# Design review: a minibinder against a PEP-CTERM sorting domain-containing protein

The target is a PEP-CTERM sorting domain-containing protein from Oxalobacteraceae.

Target sequence: MHPLSRLTKPLLASALLLCCFSASANSASASGTAAFSHLQLGVIDLTPSDSQAAGYTLTSTDTWLVGATVSAGADGVLDAITVRGGQASSEPPGQKYTYGSIFYHVTVSAHSALTLSGHVLTSDSRYGDPDPDRIYGTVSSYVYISPAGGPPYPHYLFQQYSSAWGGNTVASKERDFMVAYANTGDSAQDLVVRVFGDTSYEHAQQVPEPHTYALLLAGLMAVPLVRRRQARRQAQDRNAA

Starting binder: MIYEFFRREVLELIEEAEAAGAPDDPDILRMVKAGRELAKNADSEDDAPDLKLIFFELLYLFEKYKKKR

In silico complex, binder last:
Amino acid sequence: MHPLSRLTKPLLASALLLCCFSASANSASASGTAAFSHLQLGVIDLTPSDSQAAGYTLTSTDTWLVGATVSAGADGVLDAITVRGGQASSEPPGQKYTYGSIFYHVTVSAHSALTLSGHVLTSDSRYGDPDPDRIYGTVSSYVYISPAGGPPYPHYLFQQYSSAWGGNTVASKERDFMVAYANTGDSAQDLVVRVFGDTSYEHAQQVPEPHTYALLLAGLMAVPLVRRRQARRQAQDRNAA
Amino acid sequence: MIYEFFRREVLELIEEAEAAGAPDDPDILRMVKAGRELAKNADSEDDAPDLKLIFFELLYLFEKYKKKR
């Protein structure tokens, strides 16, 4: 049986009907994707006058995947990742992460720059009512190249963020990129090329303010015989909360 | 804010690892030092990308270390 509006209010009919469904009317969700494609290694000879050919060797790959898939490469294109995640207000408050990384172990010749080129997509799609159950978060991608056994803190050579606002919105970025690492030394150098993507969301807990409780208690004491001659005027208040 | 969230997450991850007897692995020690420095100095959303990066690097290193034990 629907608690359908009688004639309480035409403009409140759906709100009154959904008095029991107010929580569902406040639903919000986010869906994120970080994807790499067309990843290609290359090399630039830094000393072309000495006639030594520049080169590289892909020696191995490793992965670290939570909520991510690997697409096999072909025809000179490296394996790549797509990371997918999301958060809904129907889920408990807290954080949700998905992420993925591929590590390409590459040896680059002396006096050569290793390059990585590719295409990246970051997309954050939002649906529903953002106000009462805010979902915060971003979708990001990073690319970096470092010496094997490398520095204490990796510095990215490329980074991209997408973060959308409100309900029924999308923040989406796509672009081509190229990054490089120069081996200026006299011997071959072992490098780690890394692509990384994540979706990172938080469903924030909404806590009523203390003065709200005080006003509610005061109202209860001041409303001794207020008949419920009408349904839930407070449906608006629940939507506002 | 995203940067405040990841600042908290970095510090909590470090504290959890240290309470569990985090190793004296050089990569972990360097990253912990970098993470604390970044969390101390972060003050805007411009810091969120770096905070996210170092959070996931710490997570990776702690998981890798745990498997080797």
């Amino acid at each position: 049986m629907h608690p359908l509006s009688r004639l309480t209010k035409p403009l409140l009919a759906s709100a009154l009907l959904l008095c029991c469904f107010s929580a569902s009317a406040n639903s919000a969700s986010a869906s994120g994707t970080a994807a790499f494609s067309h990843l290609q290694l290359g090399v630039i000879d830094l000393t072309p006058s000495d006639s030594q050919a520049a080169g590289y060797t892909l020696t191995s790959t490793d992965t670290w995947l939570v909520g991510a898939t690997v697409s096999a490469g072909a025809d000179g294109v490296l394996d790549a990742i797509t990371v997918r995640g999301g958060q809904a207000s129907s889920e408990p408050p807290g954080q949700k992460y998905t992420y993925g990384s591929i590590f390409y172990h590459v040896t680059v010749s002396a006096h050569s720059a290793l390059t990585l080129s590719g295409h990246v997509l970051t997309s954050d799609s939002r649906y529903g009512d953002p106000d009462p159950d805010r979902i915060y978060g971003t979708v990001s991608s990073y690319v970096y190249i470092s010496p094997a056994g490398g520095p204490p803190y990796p510095h990215y050579l490329f980074q991209q963020y997408s973060s959308a606002w409100g309900g029924n919105t999308v923040a989406s970025k796509e672009r081509d990129f190229m990054v490089a690492y120069a081996n200026t030394g006299d011997s071959a150098q072992d490098l780690v090329v890394r692509v990384f993507g994540d979706t990172s969301y938080e469903h924030a807990q909404q806590v009523p303010e203390p003065h709200t409780y005080a006003l509610l208690l005061a109202g209860l004491m001041a409303v001794p015989l207020v008949r419920r001659r009408q349904a839930r005027r407070q449906a608006q208040d629940r939507n506002a909360a | 804010m995203i940067y405040e969230f990841f600042r908290r997450e970095v510090l909590e991850l470090i504290e959890e690892a240290e309470a569990a007897g985090a190793p004296d692995d050089p990569d972990i020690l360097r990253m912990v030092k970098a993470g604390r420095e970044l969390a101390k100095n972060a003050d805007s959303e411009d810091d969120a990308p770096d905070l996210k990066l170092i959070f996931f690097e710490l997570l990776y290193l702690f998981e890798k270390y745990k498997k080797k034990r």

Every structure and binding outcome described here is a computational prediction, not a measurement.

## The middle of helix 3 and its neighbours

The first variant mutates the binder at two sites, A34V and F56L, and is predicted to bind more weakly than the starting design. Phe56, on helix 3, lies against the target's strands among Trp64, Tyr97, Tyr99, Phe196 and Asp198. The smaller leucine keeps only Phe196 and Asp198, while Val34 on helix 2 loses alanine's contact with target Tyr153. The binder shifts, and its Leu59 and Glu63 lose interactions with Trp64. Either mutation could be responsible, and the start remains the working design.

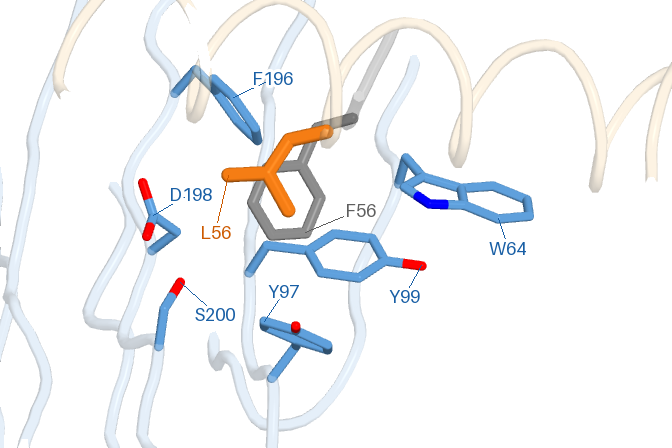
F56L beside target Trp64, Tyr97, Tyr99, Phe196 and Asp198, with the old side chain in gray, the new one in orange and target residues in blue. These views use one predicted model apiece and draw its polar contacts as dashes; only those that persist from model to model count as bonds in the text.

With F56K alone, the design is far less likely to bind, by the model, which finds no reliable placement for it. The probable cause is that a flexible, charged lysine cannot replace a ring among the target's aromatic side chains, even with Asp198 nearby.

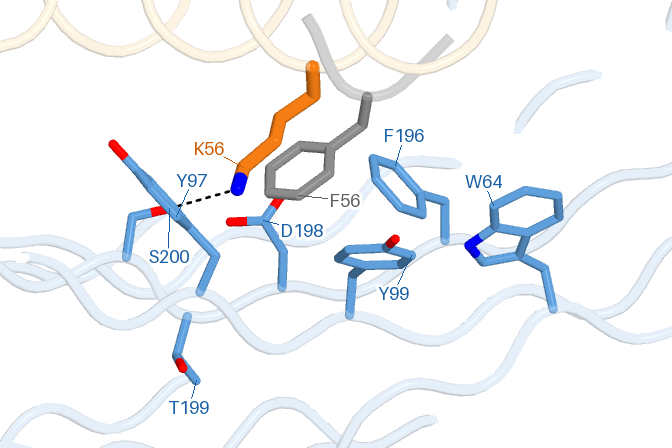
F56K among target Trp64, Tyr97, Tyr99, Phe196 and Asp198.

Combining F6Y and K52Y is expected to reduce affinity sharply, and leaves the binding geometry uncertain. In the working design, Phe6 rests on target Tyr97 and Ser200, while Lys52 hydrogen-bonds to target Thr138 and Ser140 and forms a salt bridge with Asp198. Tyrosine at 52 removes the charge and adds bulk, a plausible cost, though the new hydroxyl at position 6 may also contribute.

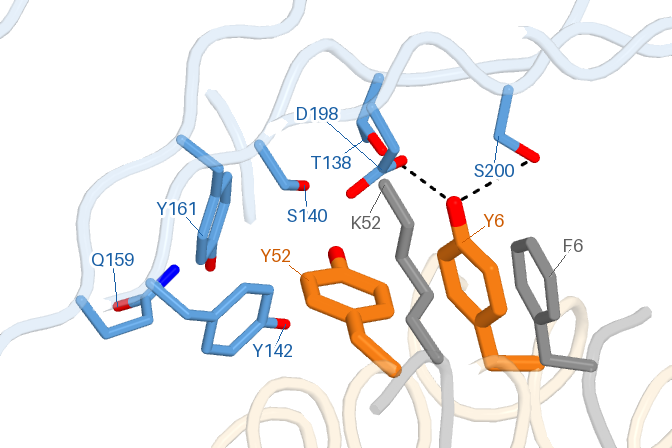
K52Y and F6Y, with target Thr138, Ser140, Tyr142, Asp198 and Ser200.

The F56A variant is predicted to bind far worse, with no dependable bound structure. Alanine removes the ring without introducing a charge, which suggests that losing the aromatic packing is damaging enough by itself.

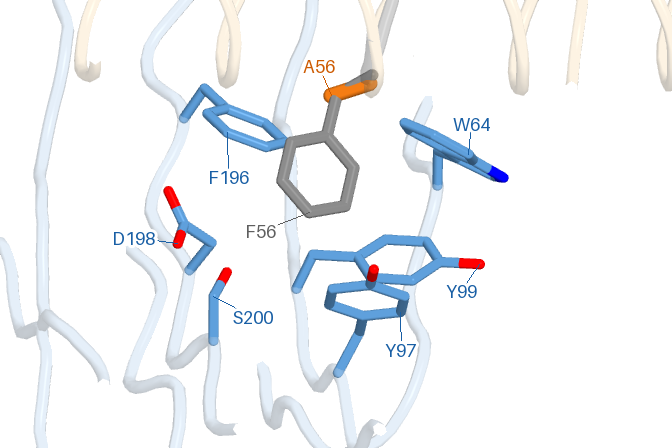
F56A laid onto the working design's pose, near target Trp64, Tyr97, Tyr99 and Phe196.

Pairing R30Y with F56K makes binding far less likely, by the model, and again the binder cannot be placed with confidence. Its Arg30 only grazes target Pro151 and Pro152 in the working design. Since F56K alone has a similar outcome, this shows only that Tyr30 does not rescue it.

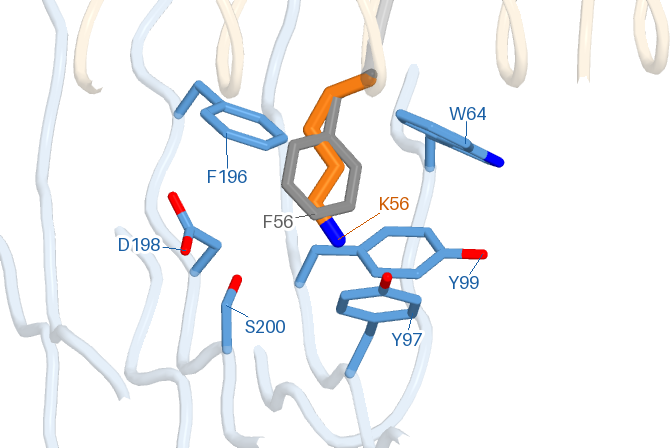
F56K from the double variant, laid onto the working design's pose beside target Trp64, Tyr97, Tyr99 and Phe196.

## Helices 1 and 2 and the ends of helix 3

F5M, on helix 1, is expected to enhance affinity, and this variant becomes the working design. Phe5 touches target Gln95, Tyr97 and Glu202, and methionine keeps the latter two. Binder Glu9 now leans on Gln95, while binder Glu57 loses contact with target Pro154. A flexible side chain may fit this spot more easily than a ring, but the contacts offer no clear explanation.

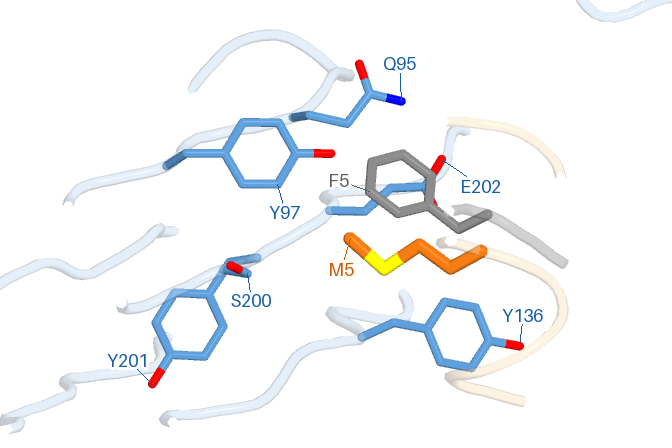
F5M beside target Gln95, Tyr97, Ser200 and Glu202.

A34H leaves predicted binding about the same and is not kept. Histidine meets the target's loop residue Tyr153 just as alanine does, and binder Ile2 picks up target Tyr136. The larger side chain brings no evident advantage.

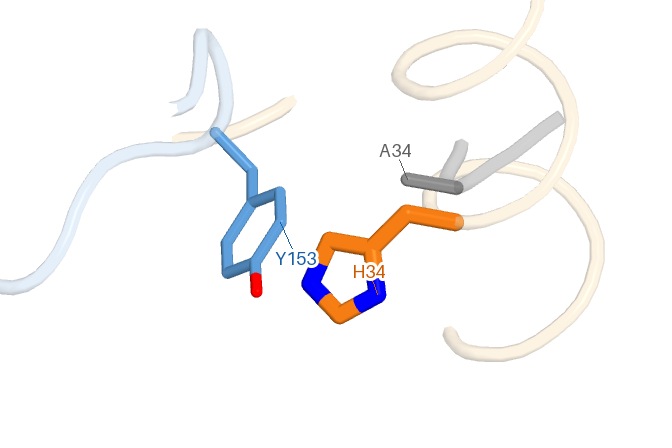
A34H next to target Tyr153.

The variant carrying P49E and E63D, at opposite ends of helix 3, is predicted to bind more tightly, and both mutations are carried forward. Pro49 makes a backbone hydrogen bond to target Tyr142 and touches Gln159. Glutamate lies along target Tyr142, Tyr156 and Gln159, hydrogen-bonding to the last two. Asp63 preserves the hydrogen bond to target Trp64 but gives up the packing against it. Binder Lys52 also trades its hydrogen bond with target Thr138 for one with Tyr142. The polar network around Glu49 is an appealing explanation, although neither mutation is tested alone.

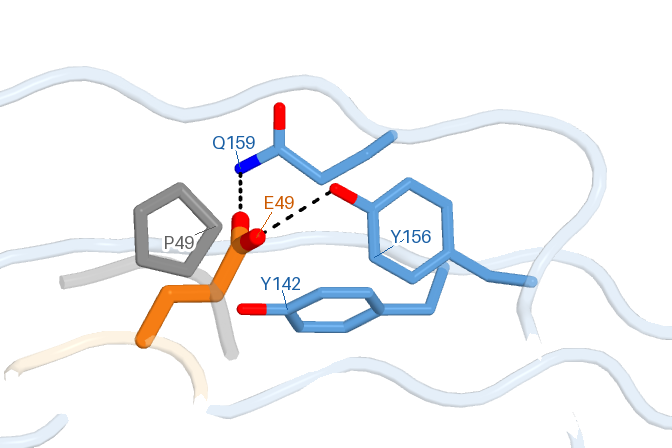
P49E with target Tyr142, Tyr156 and Gln159.

With M31I, the design is predicted to bind worse. Met31 on helix 2 spans the target's loop residues Pro152 and Tyr153, whereas the shorter, branched isoleucine reaches only Pro152. Binder Asp27 also loses Pro152, and a new contact between binder Glu57 and Tyr153 apparently does not compensate. Methionine stays, its reach seemingly useful here.

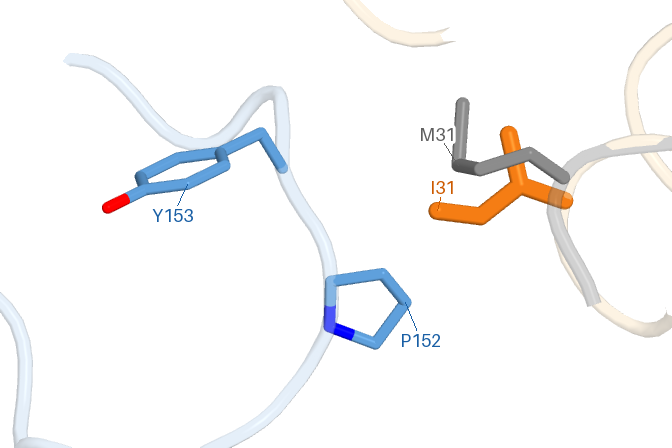
M31I beside target Pro152 and Tyr153.

E9T is expected to reduce affinity and is set aside. Glu9 hydrogen-bonds to target Gln95 and lies against both Gln95 and Tyr97. Threonine touches and hydrogen-bonds to Tyr97 alone, while binder Met5 gains target Ser200. These changes do not by themselves establish why the variant fares worse.

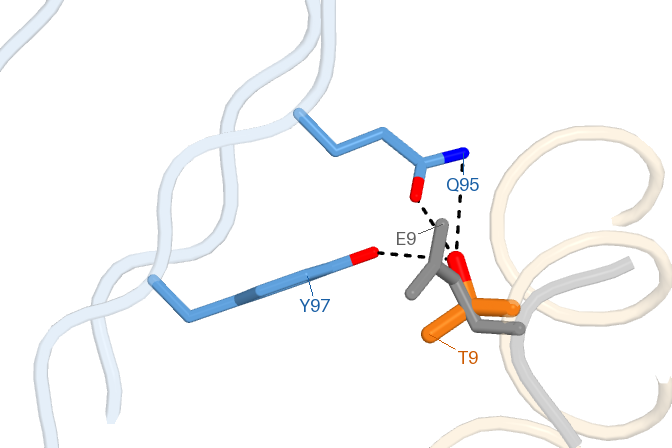
E9T with target Gln95 and Tyr97.

Together, I2L and R30A make little difference to predicted affinity, and neither is adopted. Leu2 extends isoleucine's contact with target Gly137 to Tyr136 and Thr138, while Ala30 gives up most of arginine's contact with target Pro152. The effects may cancel, or both may be small.

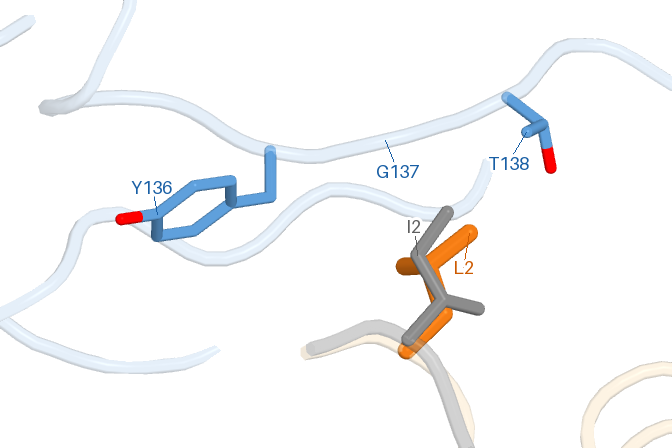
I2L against target Tyr136, Gly137 and Thr138.

E9S with L59K is more likely to bind, by the model, and becomes the working design. Ser9 exchanges glutamate's hydrogen bond to target Gln95 for one to Tyr97, and binder Met5 gains contacts with target Tyr97, Ser200 and Tyr201. Lys59 lies against target Trp64 and Tyr99 as leucine does, presumably through its hydrocarbon stem. Serine and threonine make the same contacts at position 9, so leaving Gln95 cannot by itself explain their different outcomes. Serine's lack of a methyl branch may let helix 1 settle better, but Lys59 could also contribute.

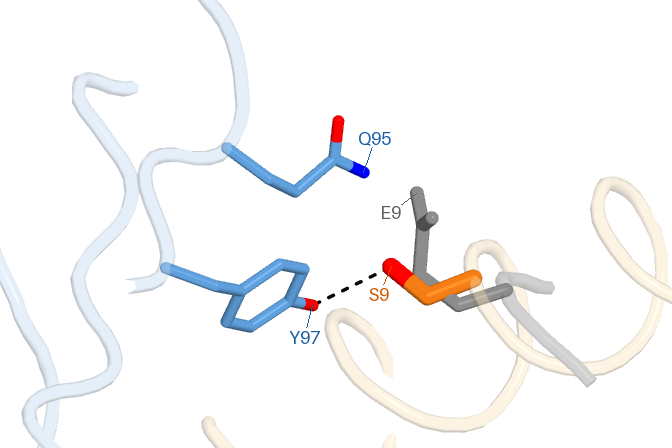
E9S with target Gln95 and Tyr97.

## Polar contacts along the target's strands

The D27M and K52T variant is predicted to bind much more weakly. Lys52 hydrogen-bonds to target Ser140 and Tyr142 and pairs with Asp198, whereas threonine scarcely reaches Tyr142 or Asp198. Met27 only brushes the target loop where Asp27 rests on Pro152. Binder Glu49 also loses its hold on Tyr142, and Met5 leaves target Tyr97. Both variants that replace Lys52 fare very poorly, suggesting a need for its length and charge, though each carries a second mutation.

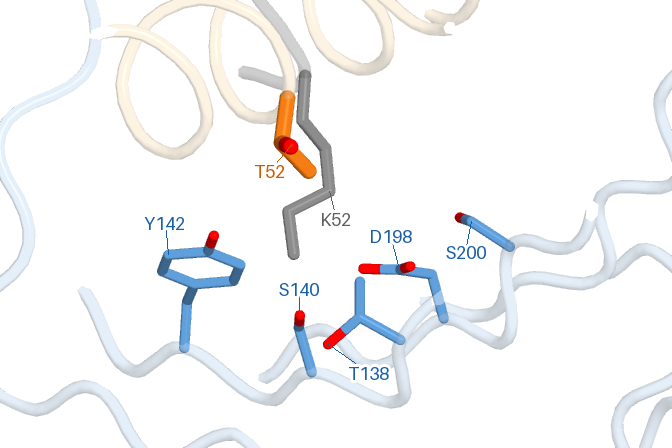
K52T near target Ser140, Tyr142 and Asp198.

For S9Y combined with Y60F, a large drop in affinity is expected. Tyr9 abandons serine's hydrogen bond to target Tyr97, instead touching Gln95 and bonding to Glu202. Binder Met5 loses target Gln95, Tyr97 and Tyr201, although binder Ile2 and Glu49 gain contacts elsewhere. Phe60 keeps tyrosine's contacts with target Trp64 and Phe103. Crowding at helix 1 seems the likelier cause, but the missing hydroxyl at position 60 cannot be excluded.

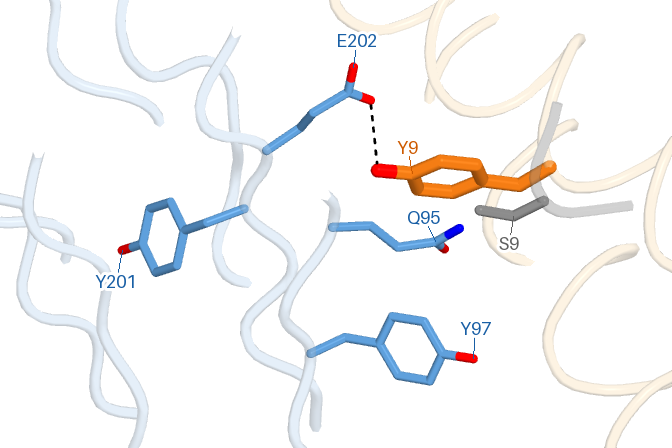
S9Y among target Gln95, Tyr97, Tyr201 and Glu202.

E57M makes the design less likely to bind, by the model. Methionine retains glutamate's contacts with target Pro152 and Tyr153 but cannot form its salt bridge to Arg194. Binder Asp27 and Arg30 also lose Pro152, and Met5 loses target Tyr97. The charge pair probably helps to seat this side of the binder, and Glu57 is retained.

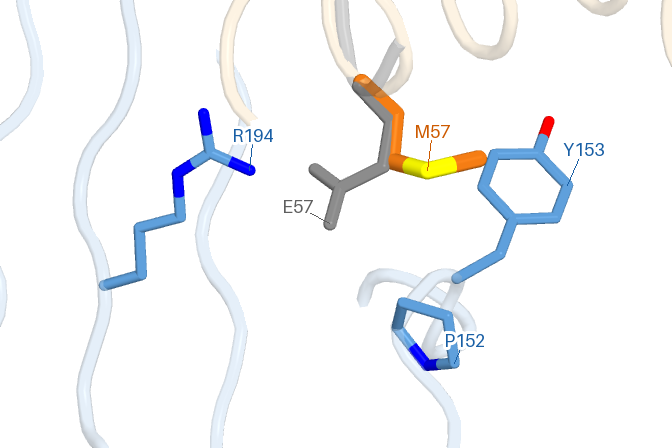
E57M with target Pro152, Tyr153 and Arg194.

## Positions 36, 1 and 59 of the binder

R36K has no appreciable effect on predicted binding and is not carried forward. Neither side chain at this helix 2 position makes a lasting contact with the target, and the positive charge is conserved.

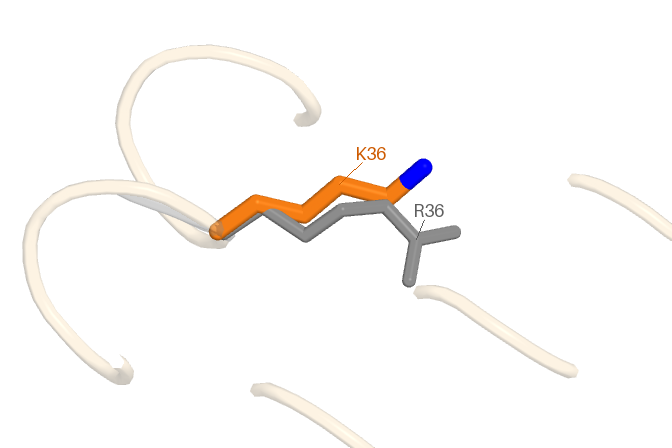
R36K, with no target residue close enough to be drawn.

The variant with M1G and K59L is predicted to bind about as well as the working design, which stays unchanged. Position 1 only skims target Tyr136 with either residue. Leu59 touches target Trp64 and Tyr99 as lysine does, though binder Met5 loses Tyr97. That leucine can return at no clear cost hints that Ser9 supplied the earlier gain, but the accompanying M1G leaves this an inference.

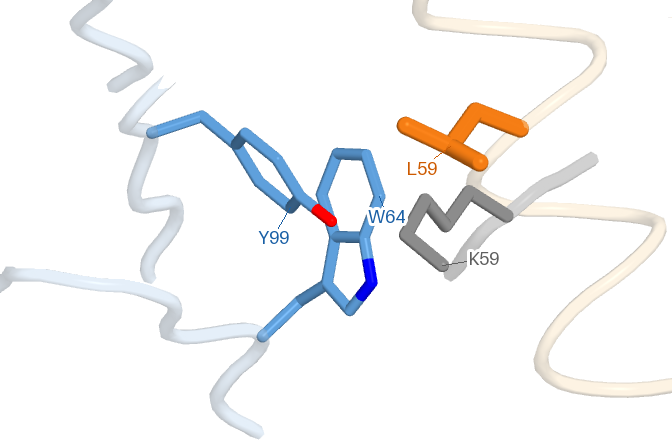
K59L against target Trp64 and Tyr99.

## The whole interface

The best design overall carries F5M, E9S, P49E, L59K and E63D. It is predicted to bind far more tightly than the start, and its interface is modelled with confidence.

Final binder: MIYEMFRRSVLELIEEAEAAGAPDDPDILRMVKAGRELAKNADSEDDAEDLKLIFFELKYLFDKYKKKR

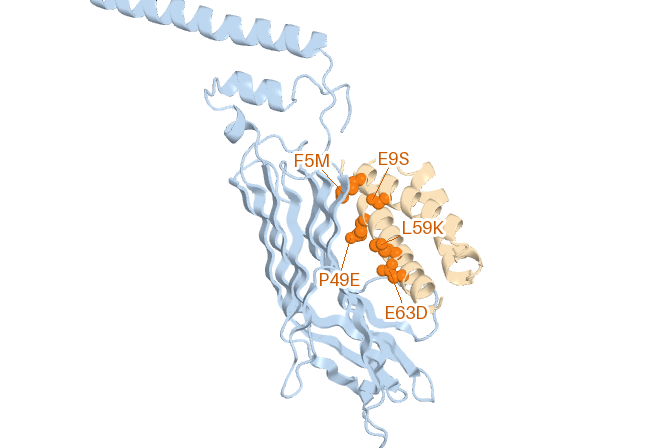
The final complex, with the target in pale blue, the binder in pale orange and the side chains that differ from the start as orange spheres.

The predictions favor a binder that lays helix 3 across the target's strands, with an aromatic ring flanked by complementary charges. The firmest evidence is for binder Phe56 among target Trp64, Tyr97, Tyr99 and Phe196. Beside it, they favor Glu57 facing target Arg194 and, judging from paired mutations, Lys52 facing target Asp198. Glu49, bonding to target Tyr142, Tyr156 and Gln159, is favored jointly with Asp63 at target Trp64.

On helix 1, the predictions prefer a flexible Met5 and, less certainly, a small Ser9 next to target Tyr97. On helix 2, they prefer Met31, long enough to span target Pro152 and Tyr153. Binder position 59 accepts leucine or lysine, and positions 1, 2, 30 and 36 each tolerate a substitution with no clear gain.

The changes to avoid, by these predictions, are removing the ring at binder position 56, neutralizing 52 or 57, shortening 31 to isoleucine, and placing threonine or, probably, a bulky ring at 9.